A binder at this site on the PpiC domain of the chaperone SurA from Methylococcus capsulatus has to meet a chemically mixed surface. Charged side chains and exposed backbone, which are costly to strip of water, lie beside prolines and aliphatic residues. Substitutions in a nanobody against this site were tried in rounds, each on the best design so far, termed the parent. All structures were computed, and every effect on binding was judged from a predicted interface rather than measured.

Target sequence: DREYRLGHILIATPREASPDEVKKARERADRVVKELKAGLDFKDASIRYSDDPQALEGGDLGWRKLSEIPSHIAEVVGGMKDGEVSDPIRSPGGYHIVKMLA

Starting nanobody, numbered sequentially along the chain: EVQLQASGGGLVQAGGSLRLSCAASGSSISNLQVAWYRQSPGKERELVAKSYRSGTYIADSVKGRFTISNDAAKNTVDLQMNSLKPEDTAVYYCNAVGIDYGVLGIDVTFVWGQGTQVTVSS

Co-folded model of the target and the binder:
């Protein structure tokens, strides 16, 4: 019922990524989160760092219900305050970084 | 299964031009973010440009000299490199990411092409 407006950055991993590939992706994701918390604009971070095809529009997913978002991301989103940037969230496709835009 | 073939590298004198091509098979480029990266010896791989449909990004280090475009008929994403400098010498790689934003999760395609050498002589 409730809608959330989210920013999204993907740090992708190969299908069936090795433990080492996952570790390196996490390290890249951690650096992005650190830069965001240090003041890097989320839109700029998305354009530069995100592997998500929509990153070139700044990573804004628009308004979404929790049912429209993958469950492992939705669980994190449900606990976020406006303006908050998540820690990296693991999925089979990589690490997700989300920001609560509204 | 998505595969990428990079081509168009070579030796060119400073001030010259080259056009690199990243040919995709297994998917339409309209479904993929395609990026060009480069790597010089002893340095980390760096993003040069990326494209998804009408959206593009060009790194500051090459802005004004390089452009990225797609060719739907050939299913390629091309990097036009003008006003080349010796510091542009590197192996250039293309990468593709495709995402299906299905209800239950994200299914991600993530592939690299083989590199193509670009050498710019002074």

Round 1 tested K50I in CDR2, where the binder's Lys50 hydrogen-bonded to the backbone of target Ile47 and Ser50 and lay against Leu56. By the model's reckoning, the variant was a far weaker binder than the parent. It could not be placed reliably on the target, plausibly because an isoleucine side chain cannot donate hydrogen bonds to backbone carbonyls.

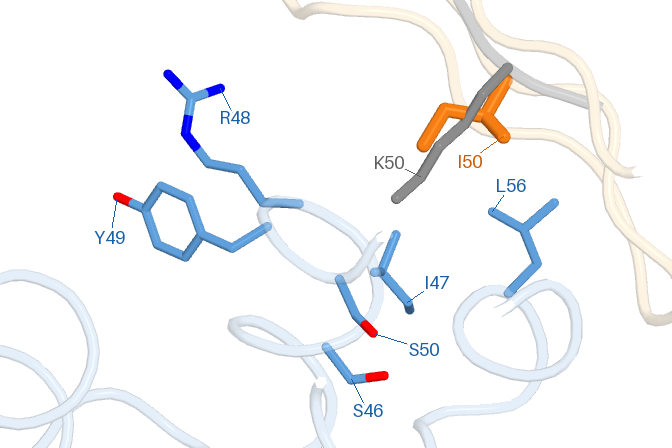
K50I laid onto the parent's pose near target Ile47, Ser50 and Leu56, with the old side chain gray, the new one orange and target residues blue. Only one of the repeated predictions is pictured each time, with dashes for its possible hydrogen bonds; the text counts only contacts that most of the models share.

Round 2 made Y52F at a CDR2 tyrosine resting on target Pro53. Of the parent and the variant, neither was predicted to be the better binder, and the parent was kept. Phenylalanine still met Pro53, suggesting that the hydroxyl was dispensable, although binder Tyr101 lost its hydrogen bond to target Asp52.

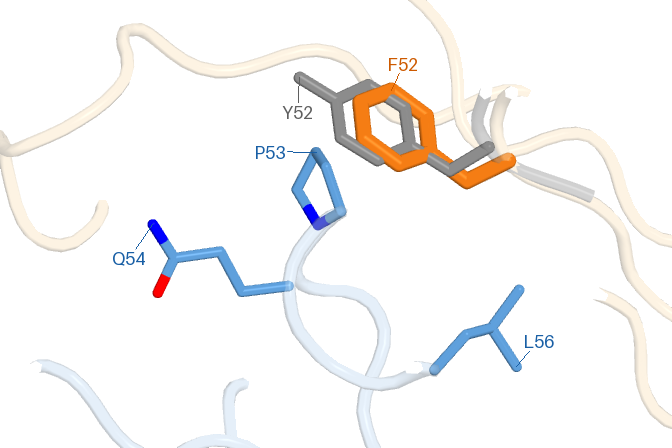
Y52F beside target Pro53, Gln54 and Leu56.

In round 3, F110L modified a CDR3 residue covering target Ala12, Thr13 and Pro14. Predicted affinity held steady, and the parent stayed. Leucine reached the same residues, so aromaticity seemed unnecessary. Elsewhere, binder Ile106 gained a backbone hydrogen bond with target Gly93, and binder Ile99 lost contact with target Asp52.

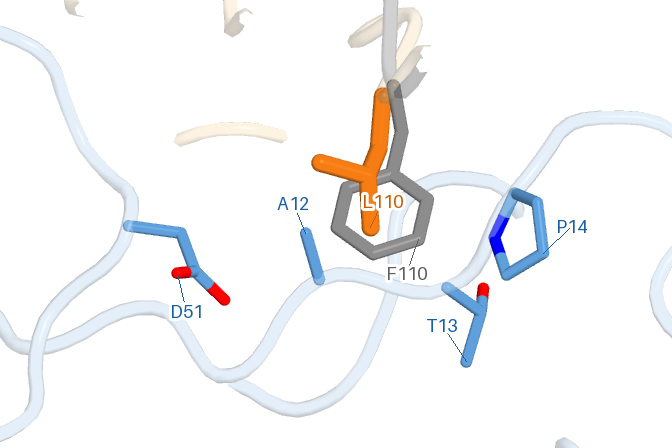
F110L beside target Ala12, Thr13 and Pro14.

Round 4 enlarged the same ring over target Ala12 to Pro14 through F110W. Compared with the parent, this was predicted to reduce affinity. No dependable binding geometry emerged, perhaps because the indole was too bulky for this patch.

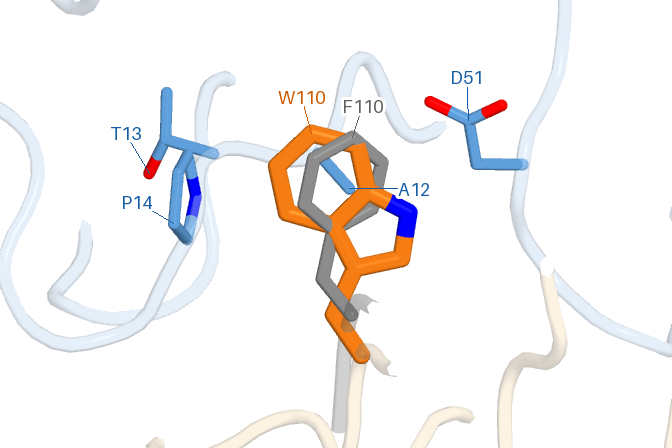
F110W beside target Ala12, Thr13 and Pro14.

Round 5 put a polar amide against that stretch with F110Q. Relative to the parent, it made the nanobody a poorer binder in the model. Glutamine touched target Ala12 and hydrogen-bonded to the Thr13 backbone but left Pro14. The new bond apparently did not repay the lost nonpolar contact.

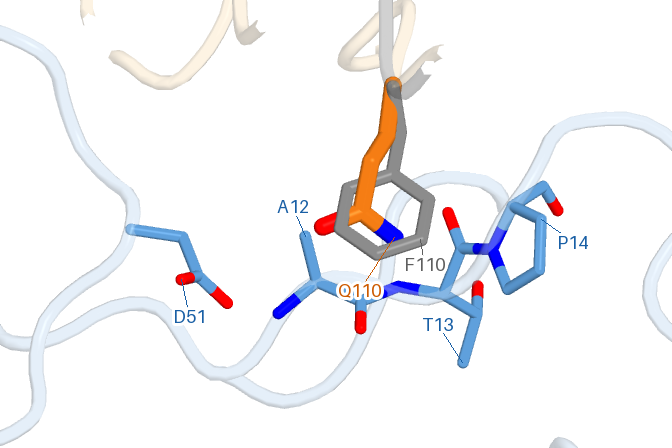
F110Q beside target Ala12, Thr13 and Pro14.

Round 6 introduced V108T in CDR3, where valine sat against target Leu10 and Gly93. The variant was expected to lose affinity, and its placement was uncertain. Threonine is nearly the shape of valine, so the likely cost was bringing a hydroxyl into a nonpolar contact.

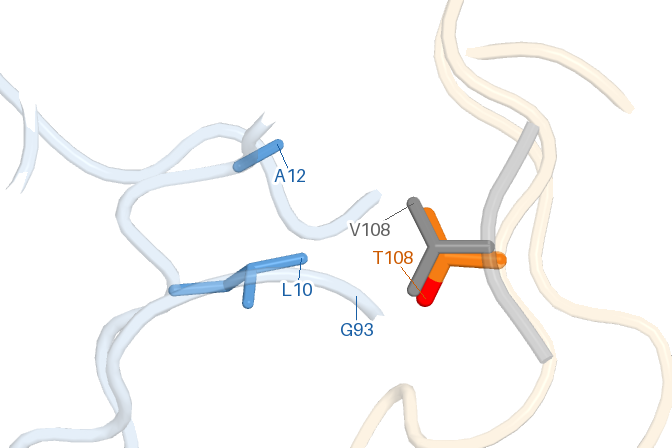
V108T beside target Leu10, Ala12 and Gly93.

Round 7 tested V103N at a CDR3 valine that only grazed target Pro70. By the model's reckoning, the variant bound as well as the parent, which was retained. Asparagine grazed Pro70 too, suggesting a position too peripheral for polarity to matter much.

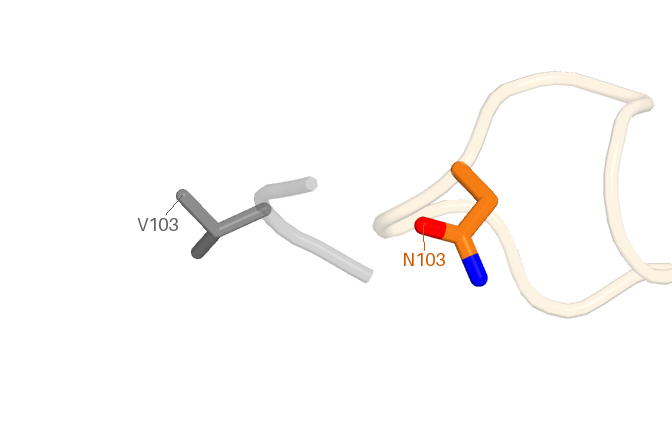
V103N, with the parent laid onto the variant's pose and no target residue near enough to draw.

Round 8 made G55L in CDR2, where glycine scarcely reached target Leu56. Of the two designs, the better predicted binder was the variant, which became the parent. Leucine lay against target Leu56 and Glu57, and the added buried surface probably outweighed the loss of the hydrogen bond from binder Tyr101 to target Asp52.

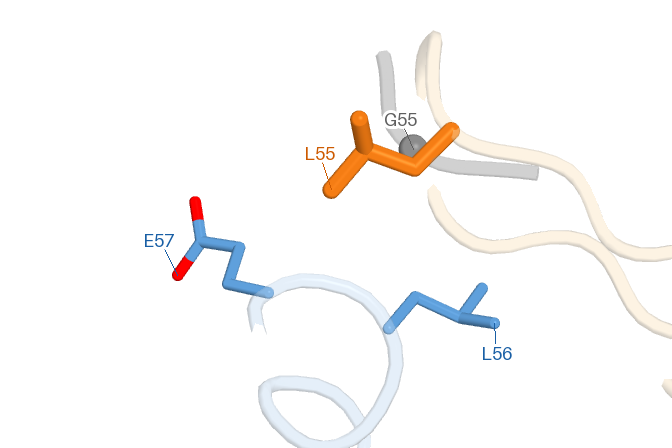
G55L beside target Leu56 and Glu57.

In round 9, F110E replaced the ring on target Ala12, Thr13 and Pro14 with an acidic side chain. Computed affinity fell sharply, and no reliable complex was obtained. Burying a charge there, near target Asp51, was probably costly. Together, the variants at this position pointed to a preference for a moderately sized hydrophobe.

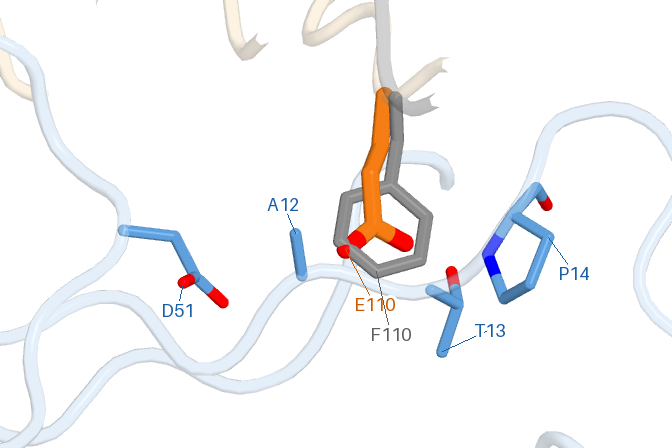
F110E beside target Ala12, Thr13, Pro14 and Asp51.

Round 10 introduced V97Y at a CDR3 valine in contact with target Asp51. Compared with the parent, it was predicted to reduce affinity greatly. The model found no convincing placement, possibly because tyrosine needed more room than the interface offered.

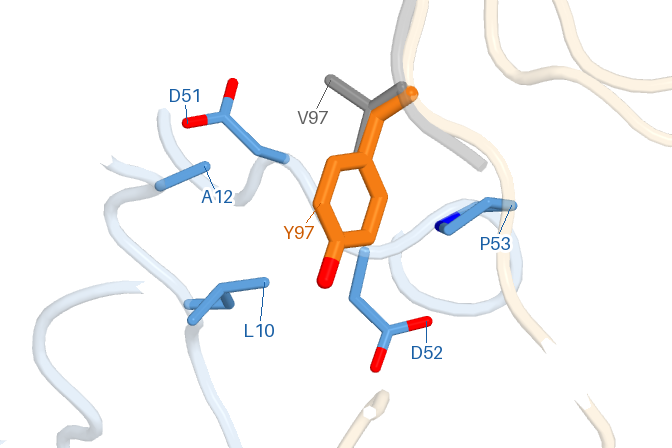
V97Y beside target Leu10, Asp51, Asp52 and Pro53.

Round 11 combined K50Q/I99M. Binder Lys50 bonded to the backbone of target Ile47 and Ser50 and touched Arg48 and Leu56, while Ile99 in CDR3 met target Leu10, Asp52 and Pro53. Relative to the parent, the pair made a far poorer predicted binder, with no trustworthy geometry. Loss of the lysine would fit round 1, but the two effects were not separated.

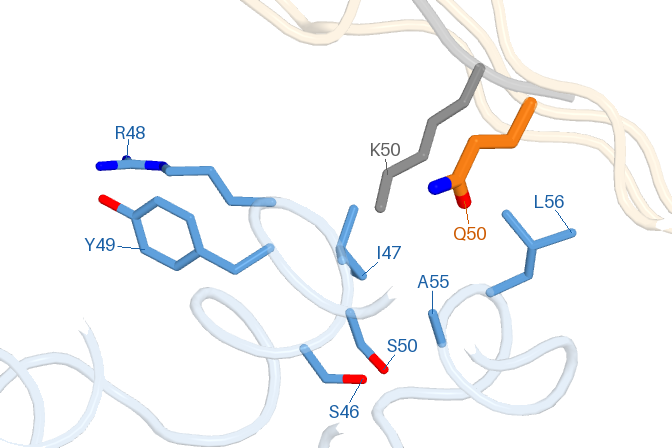
K50Q beside target Ile47, Arg48, Ser50 and Leu56.

Round 12 applied Y52K to the CDR2 tyrosine on target Pro53. The variant was expected to gain affinity and became the parent, with G55L retained. Lysine hydrogen-bonded to the Pro53 backbone and formed a salt bridge with target Glu57, a plausible advantage over either aromatic residue. Nearby contacts also rearranged: framework Tyr37 gained a hydrogen bond to target Asp51, and binder Val97 moved from that aspartate to Pro53.

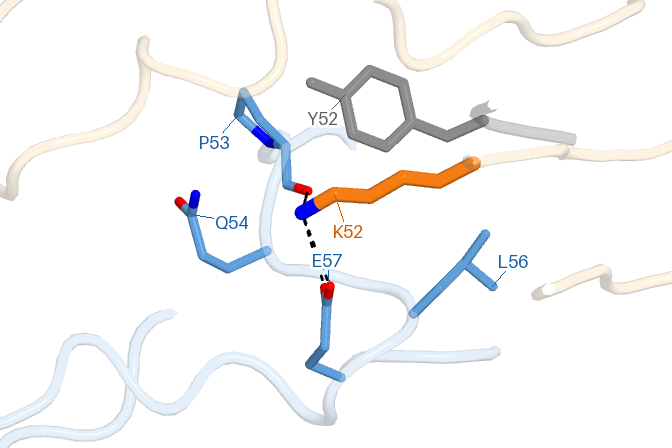
Y52K beside target Pro53, Gln54, Leu56 and Glu57.

Round 13 reversed a CDR3 charge with D107K. The aspartate had formed a salt bridge with target Arg15 in the starting design but now only brushed target Pro92. By the model's reckoning, the variant was a weaker binder than the parent. Lysine found no consistent partner, and the direct contacts did not explain the decline.

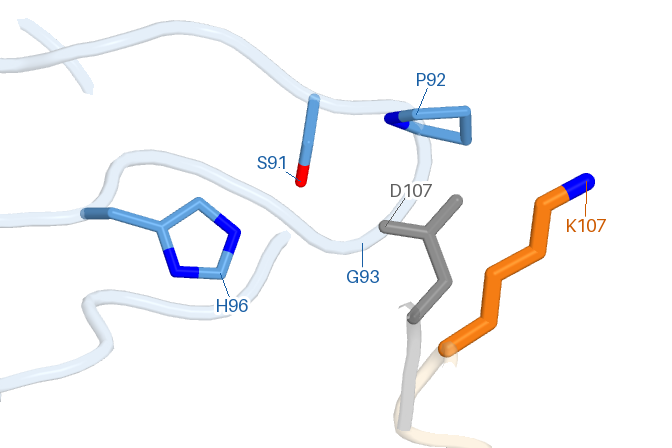
D107K beside target Ser91, Pro92, Gly93 and His96.

Round 14 made I106L in CDR3, where isoleucine lightly touched target Pro70. Neither design emerged as the better predicted binder, so the parent stayed. Leucine skimmed target Ser91 and His96, apparently trading one marginal contact for others.

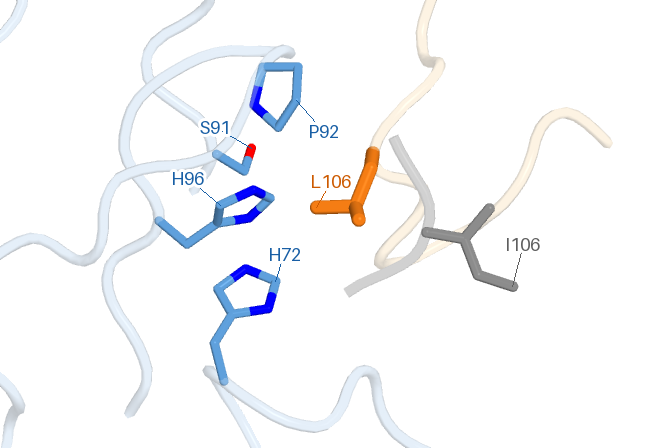
I106L beside target His72, Ser91, Pro92 and His96.

In round 15, G105V modified a CDR3 glycine with no persistent target contact. Modelled affinity held steady, and the substitution was not kept. Valine only just reached target His96, probably burying too little surface to matter.

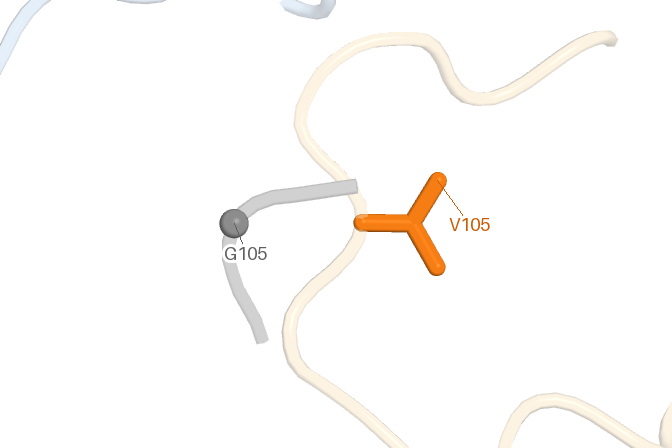
G105V, with the parent laid onto the variant's pose and no target residue near enough to draw.

Round 16 tested D107A at the binder aspartate that brushed target Pro92. Compared with the parent, it was predicted to reduce affinity severely. Alanine grazed target Gly93, binder Gln33 lost its hydrogen bond to the target Asp51 backbone, and binder Lys52 lost its packing against target Glu57. Since both replacements were unfavorable, the aspartate may have supported the loop's shape or longer-range electrostatics.

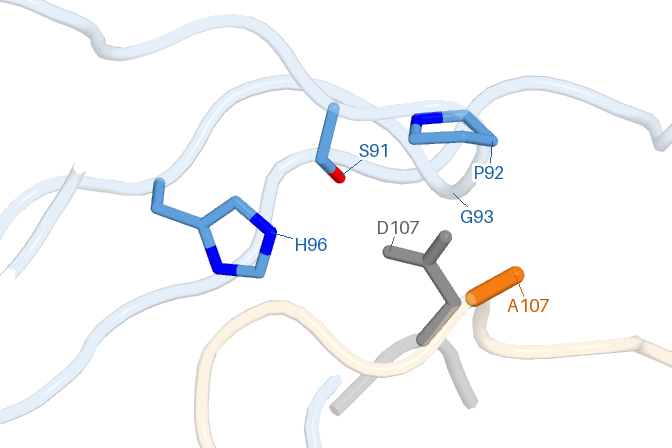
D107A beside target Ser91, Pro92, Gly93 and His96.

Round 17 combined Q33L/I106W. Gln33 in CDR1 hydrogen-bonded to the backbone of target Asp51 and Asp52 and rested on Pro53, while binder Ile106 hardly reached target Pro70. Relative to the parent, the pair made a far better predicted binder and was carried forward. The nanobody shifted, with Leu33 against target Asp51, Asp52 and Leu56, and Trp106 against target Leu61, Ile69, Pro70 and Ile73. Binder Lys50 also gained a hydrogen bond to the target Arg48 backbone. The indole plausibly engaged a hydrophobic patch that the smaller side chains had largely missed, but neither substitution was tested alone.

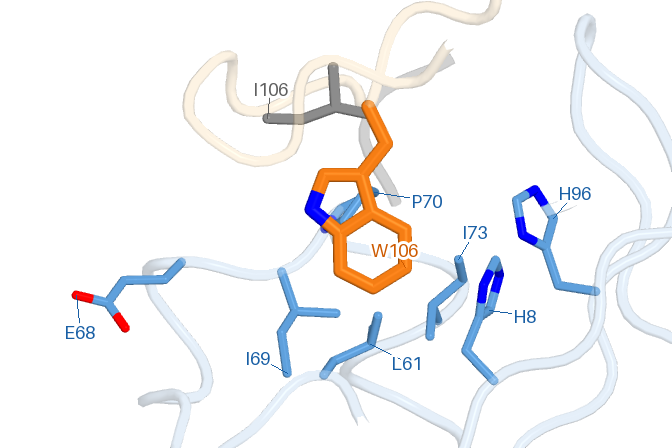
I106W beside target Leu61, Ile69, Pro70 and Ile73.

The best design overall carried Q33L/Y52K/G55L/I106W. Its interface was modelled with confidence, and it was predicted to bind far better than the starting nanobody.

Final sequence: EVQLQASGGGLVQAGGSLRLSCAASGSSISNLLVAWYRQSPGKERELVAKSKRSLTYIADSVKGRFTISNDAAKNTVDLQMNSLKPEDTAVYYCNAVGIDYGVLGWDVTFVWGQGTQVTVSS

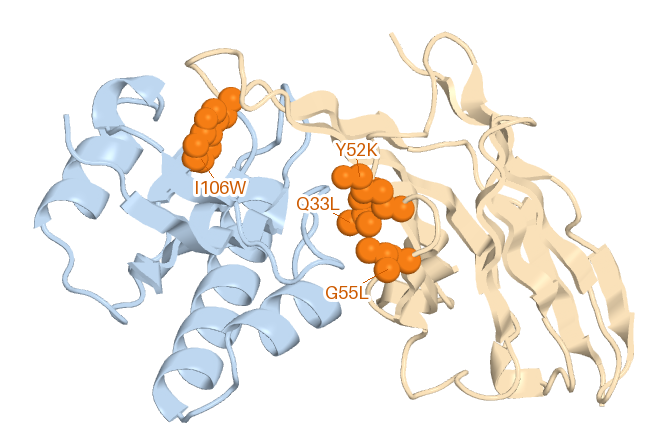
The whole final complex, with the target pale blue, the binder pale orange and the side chains that differ from the start as orange spheres.

The predictions favored a binder that offered hydrogen-bond donors to the target's exposed backbone and covered the nonpolar surface nearby. In CDR2, that meant Lys50 for the backbone of target Ile47, Arg48 and Ser50, Leu55 against target Leu56 and Glu57, and Lys52 for the backbone of target Pro53, although its salt bridge was absent from the final model. Leu33 and Trp106 were favored as a pair, with the large ring on the patch around target Ile69. Binder Tyr37, Tyr57, Asp60 and Tyr101 added polar contacts but were never varied, and Ile99 was never changed alone.

In CDR3, the predictions favored compact nonpolar residues at 97 and 108, phenylalanine or leucine at 110, and aspartate at 107 despite its sparse contacts, while 103 and 105 tolerated the changes tried. They argued against replacing the binder's Lys50 or Asp107, against tyrosine at 97 or tryptophan at 110, and against polar side chains at 108 or 110, above all a negative charge at 110.